Scientist: An aspartate on a loop of the target meets a cluster of side chains from our starting design, a 73-residue minibinder. The target is a bacterial DUF4160 domain-containing protein.

Target sequence: MPEVCSFYGIKIVFYYRDHLPPHFHAIYGDDEATILIDDLALDDGWLPRRALRLVLEWAAIHQPELAQVWELARAQEPLGRIDPLE

Starting binder: MNERHYKWLVMYAEIISDLSKEEADRFLEMLFPVYLKNSKYYLPEEKYKEVEANIEGLPEFVYDFAEEYKRNQ

This is the structural model for those sequences.
Amino acid sequence: MPEVCSFYGIKIVFYYRDHLPPHFHAIYGDDEATILIDDLALDDGWLPRRALRLVLEWAAIHQPELAQVWELARAQEPLGRIDPLE
Amino acid sequence: MNERHYKWLVMYAEIISDLSKEEADRFLEMLFPVYLKNSKYYLPEEKYKEVEANIEGLPEFVYDFAEEYKRNQ
């Protein structure tokens, strides 16, 4: 499963040809959450509050890129990287 | 208020509970465009127009919700 970004110990991962609705996975240590791209809402799993905040702040900045990567992952094409949270 | 919108507000309330006022304002400002877009899907058109017309009051609504949520913990 390709990682497209990492910051502050958080990894952002997409699965190829995943189910709808469009989403990404955020992994922090042993914790993992699924975040809906359009809503920036927690769909499944859990993250500590600080990690979730950082993920949502990052996702708000890069929402168009997340939508683009989702389409690439559905098409099983190379995903590239997204800039990390500063 | 539907269940998805409630869960979304709870998520925000929990996040801002650990933040200073300045940090919470910044977080909400960053997420505000997403919130406004999503409220379009969850609110009747009249209610959405009220939110849009009172855009400066929307962060206060989130803070009021968070305060009540925290009080009920």
């Amino acid at each position: 499963m390709p990682e497209v970004c990492s910051f502050y110990g958080i990894k952002i991962v997409f699965y190829y040809r995943d189910h709808l609705p469009p989403h990404f996975h955020a992994i922090y240590g042993d914790d993992e959450a699924t975040i809906l791209i359009d809503d920036l809402a927690l769909d499944d799993g859990w993250l500590p509050r600080r990690a979730l905040r950082l993920v949502l702040e990052w996702a708000a900045i890069h929402q168009p890129e997340l939508a683009q990567v989702w389409e690439l992952a559905r098409a099983q094409e190379p995903l590239g990287r997204i800039d990390p949270l500063e | 208020m539907n269940e998805r919108h409630y869960k979304w507000l709870v998520m925000y309330a929990e996040i801002i509970s650990d933040l200073s006022k300045e940090e919470a304002d910044r977080f909400l400002e960053m997420l505000f465009p997403v919130y406004l877009k999503n409220s379009k899907y969850y609110l009747p058109e009249e209610k959405y127009k009220e939110v849009e017309a009172n855009i400066e009051g929307l962060p206060e609504f989130v803070y009021d919700f968070a305060e009540e949520y925290k009080r009920n913990q």

Colleague: Every structure and binding outcome here is a computational prediction, not an experimental measurement. That aspartate is the target's D39, met by binder R4, W8, V34 and N38. Nearby, binder M11, I15, F27 and L31 cover a helical patch around target L52 and L56.

Scientist: Each trial is compared with the parent sequence, the best design so far. How do E14M, M30R, E50K and N72G fare together?

Colleague: They rank lower. Binder M14 trades a glancing contact with target R49 for packing against W46, while binder R30 keeps target E57 but loses I61. The other two positions have no stable target contact, and no single substitution can be blamed.

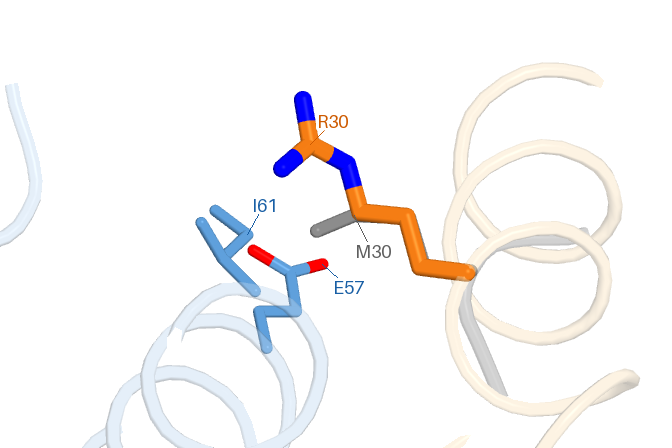
M30R is shown near target E57 and I61, with the old side chain gray, the new one orange and target residues blue. Here and below, any dashes link polar atoms that lie close in one sampled model; only those that persist from model to model count as bonds in the text.

Scientist: What about Y41K, in the binder's second helix?

Colleague: It is expected to help. The tyrosine has no lasting partner, whereas lysine forms a salt bridge with target D39, and binder Y42 gains a hydrogen bond to the same aspartate. A positive charge plausibly suits this acidic loop. Y41K joins the parent sequence.

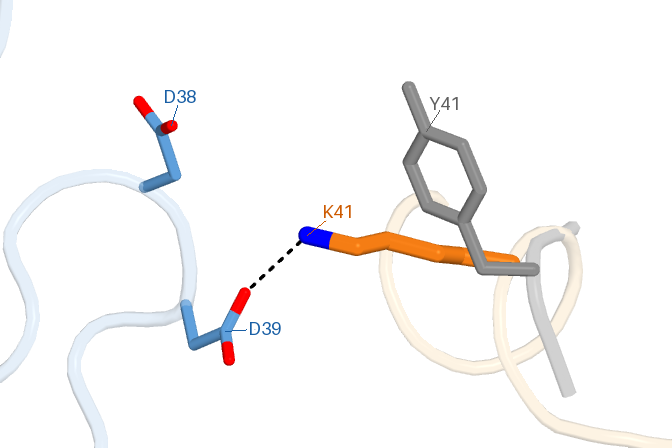
Y41K is shown with target D38 and D39.

Scientist: And V34W, on the same helix?

Colleague: It ranks about level, so valine stays. Valine rests against target D39 and L40, and tryptophan against L40 and Q63. Elsewhere, binder R4 gains a salt bridge to target D43 while binder M11 loses target A41, so gains and losses may cancel.

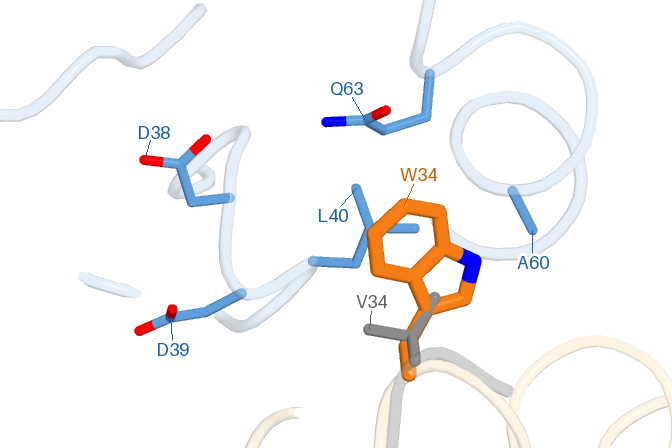
V34W is shown among target D38, D39, L40, A60 and Q63.

Scientist: How does V34L compare?

Colleague: The calculation disfavors it. Leucine touches target D39 and L40 just as valine does, so the contacts offer no explanation. Nor does size alone, since tryptophan is tolerated.

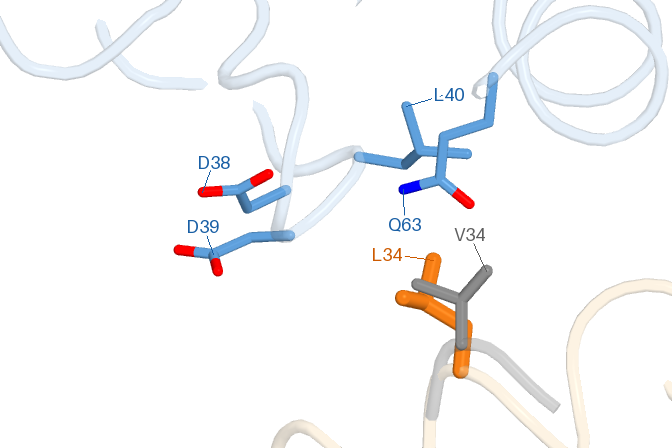
V34L is shown with target D38, D39, L40 and Q63.

Scientist: What does S17E do in the first helix?

Colleague: The ranking hardly moves, and serine is kept. Its hydrogen bond to target R49 becomes a salt bridge with glutamate, for no predicted advantage.

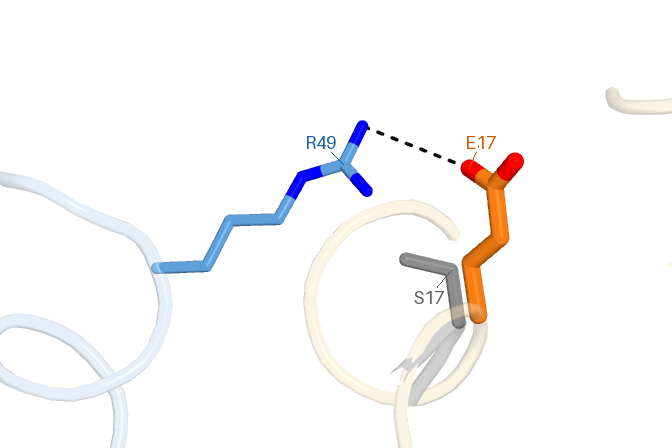
S17E is shown beside target R49.

Scientist: And the shorter acid, S17D?

Colleague: It also ranks level and is set aside. Aspartate likewise pairs with target R49. Perhaps the cost of taking water from either acid offsets the added attraction.

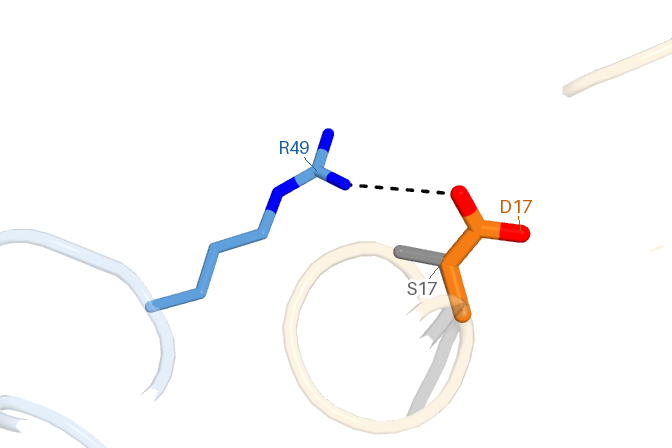
S17D is shown beside target R49.

Scientist: What comes of L31M, in the second helix?

Colleague: It ranks far higher and enters the parent sequence. Leucine lies against target L40, L56 and A60, yet methionine only grazes L40 and L56. The contacts do not account for so large a gain.

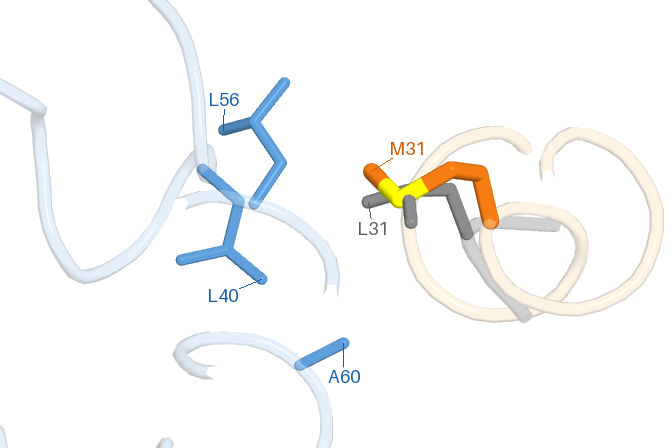
L31M is shown with target L40, L56 and A60.

Scientist: Further along that helix, what about Y42I?

Colleague: It is expected to hurt badly. Tyrosine both packs against target D39 and hydrogen-bonds to it, and isoleucine does neither. Binder K37 also loses its hydrogen bond to the backbone of target D38. Added contacts from binder W8 and M31 apparently cannot compensate.

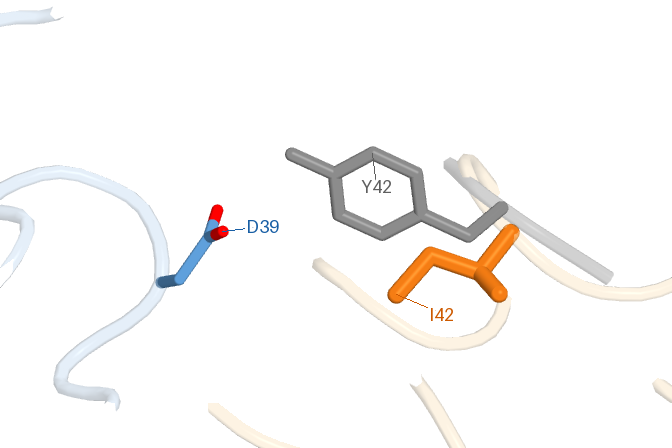
Y42I is shown with target D39.

Scientist: How does H5I, early in the first helix, turn out?

Colleague: It ranks lower. Neither side chain holds a contact with the target, and binder W8 and M31 actually gain packing, so the drop is unexplained.

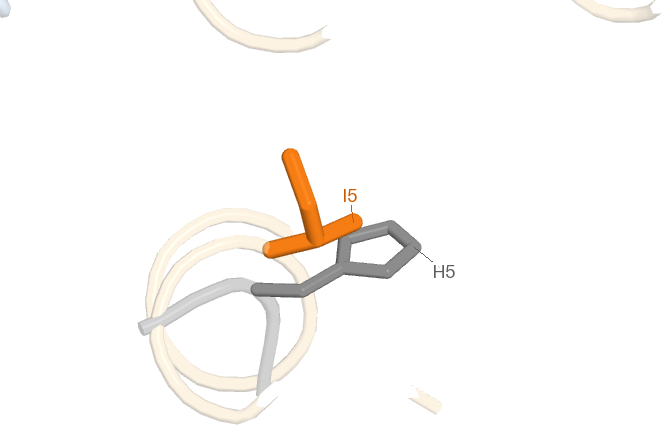
H5I is shown, with no target residue close enough to draw.

Scientist: What happens with Y42H?

Colleague: It is disfavored by the calculation. Histidine keeps the hydrogen bond to target D39 but loses the packing, although binder K41 adds a salt bridge to target D38. The loss is milder than with isoleucine, suggesting that tyrosine's hydrogen bond and larger ring both contribute.

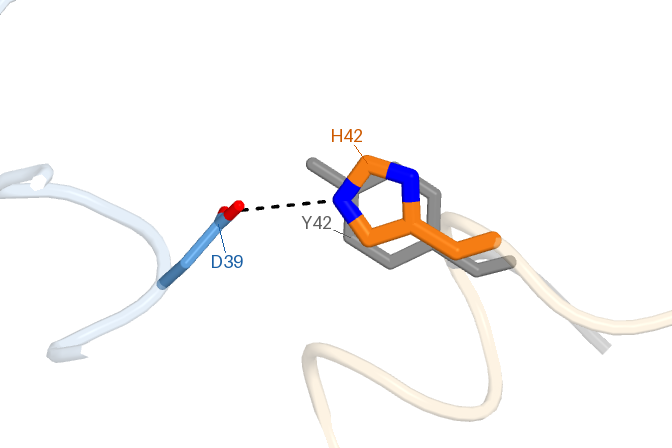
Y42H is shown with target D39.

Scientist: And M11I, midway along the first helix?

Colleague: It ranks far lower. Methionine spans target A41, L52 and L56, whereas isoleucine meets L42 and L52. Binder K37 also lets go of target D38, though binder M31 settles onto target L56. A long, flexible chain probably fits this hydrophobic surface better than one branched near the backbone.

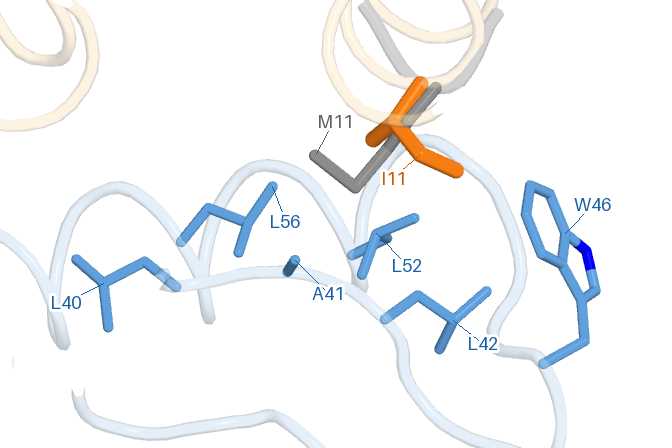
M11I is shown among target L40, A41, L42, W46, L52 and L56.

Scientist: What about combining K41Y, Y42S, E56D and E60K?

Colleague: The calculation strongly disfavors that set. Binder positions 41 and 42 lose their salt bridge, hydrogen bond and packing with target D39, and binder N38 loses its hydrogen bond to that residue's backbone. The two fourth-helix positions have no stable target contact before or after. Releasing the aspartate is the likely cause, though this trial does not isolate it.

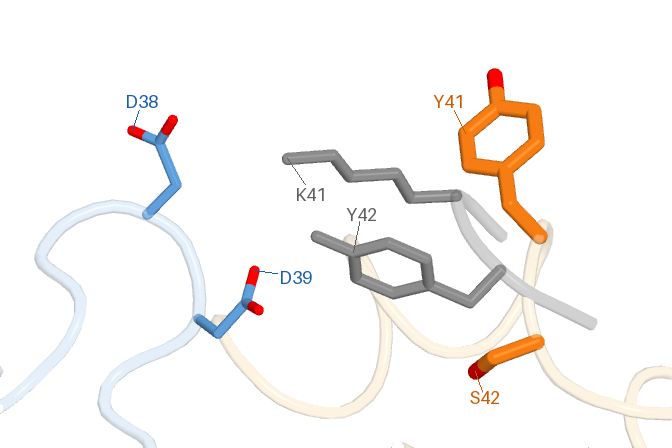
K41Y and Y42S are shown with target D38 and D39.

Scientist: And S17Y, F27W, K41A and Y42A together?

Colleague: They are expected to hurt a great deal. Binder Y17 packs against target R49 in place of serine's hydrogen bond. Binder W27 retains phenylalanine's packing with target R53, L56 and E57 and adds a hydrogen bond to the R53 backbone. However, both alanines abandon target D39, and binder M11 loses target L52. Those losses could mask any benefit from the new rings.

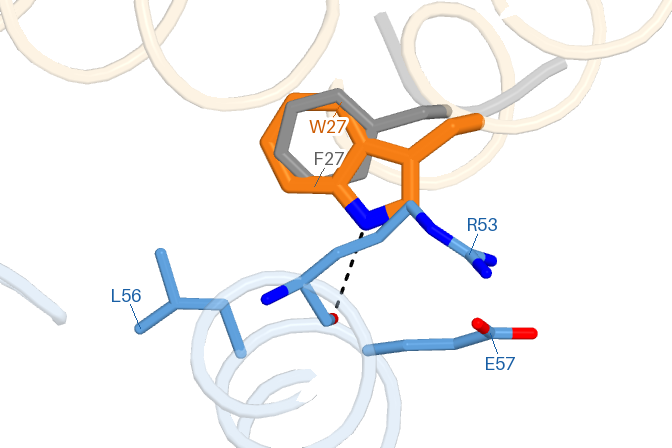
F27W is shown with target R53, L56 and E57.

Scientist: How about D18L, M31I, N38K and K41R?

Colleague: That group ranks far lower. Binder L18 and I31 firm up light contacts with target R49 and L56, respectively. But binder K38 touches target D39 without asparagine's hydrogen bond to its backbone, and binder R41 gives up lysine's salt bridge, merely brushing target D38. Binder S17, K37 and Y42 lose hydrogen bonds too. Positive charge seems to need the right placement, though the four effects cannot be separated.

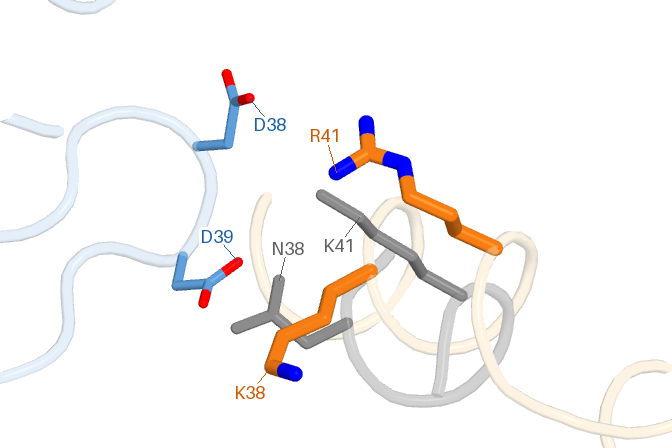
N38K and K41R are shown with target D38 and D39.

Scientist: What does M31F do?

Colleague: It ranks about the same, so methionine remains. Phenylalanine sits against target L56 and A60, more contact than methionine makes, but binder F27, M30 and K37 each lose an interaction. Its tolerance argues against bulk alone being leucine's problem.

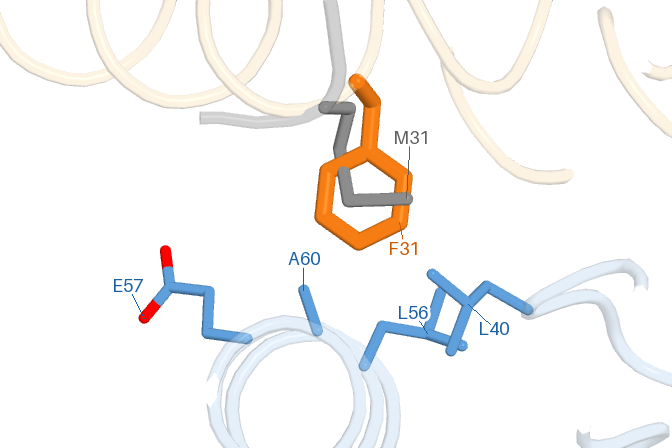
M31F is shown with target L40, L56, E57 and A60.

Scientist: And H5I and Y12V in the first helix, with E56D and L58F in the fourth?

Colleague: The calculation favors them, and all four are carried forward. None of these positions has a steady target partner before or after. Binder W8 gains a hydrogen bond to the backbone of target L40 and packing against A41, while binder M31 settles onto target L56. Binder K37 loses its bond to the target D38 backbone. The effect may be indirect, through how the helices sit. H5I alone ranks lower, so credit belongs to the combination.

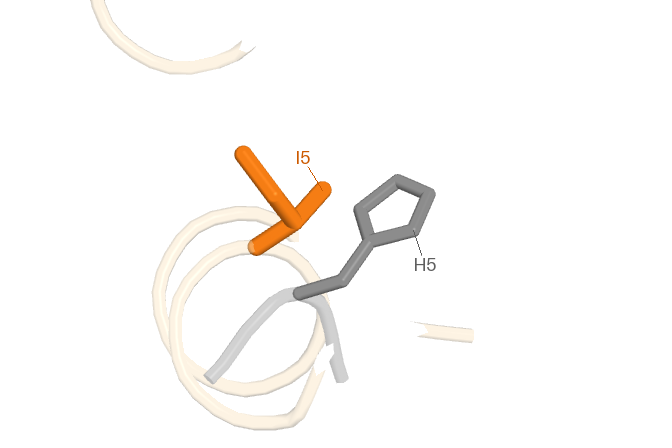
H5I is shown, with no target residue near enough to include.

Scientist: Which design ranks highest overall?

Colleague: The one carrying H5I, Y12V, L31M, Y41K, E56D and L58F. It ranks far above the start, and its interface is predicted with confidence.

Final binder: MNERIYKWLVMVAEIISDLSKEEADRFLEMMFPVYLKNSKKYLPEEKYKEVEANIDGFPEFVYDFAEEYKRNQ

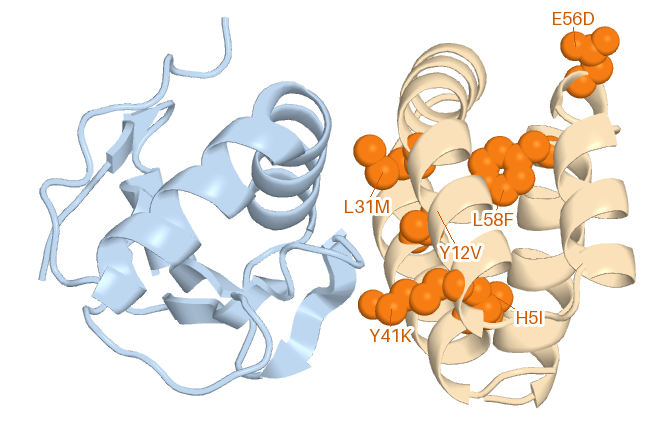
The final complex shows the target in pale blue and the binder in pale orange, with side chains that differ from the start as orange spheres.

Scientist: So what does this target want from a binder?

Colleague: At the target's acidic D38 and D39, the predictions favor well-placed polar partners: binder K41 for salt bridges and Y42 for a hydrogen bond plus packing, supported by binder R4, K37 and N38. Over the target's hydrophobic L52 and L56, they favor methionine at binder position 11 and methionine or phenylalanine at 31. Binder W8, I15, L19, F27, M30 and V34 supply the surrounding packing. Binder S17 and D18 meet target R49, where an extra acid at 17 brings no predicted gain.

In the binder, the calculations advise against isoleucine at 11, leucine at 31 or 34, histidine or isoleucine at 42, and combinations that strip contacts from the target's D39.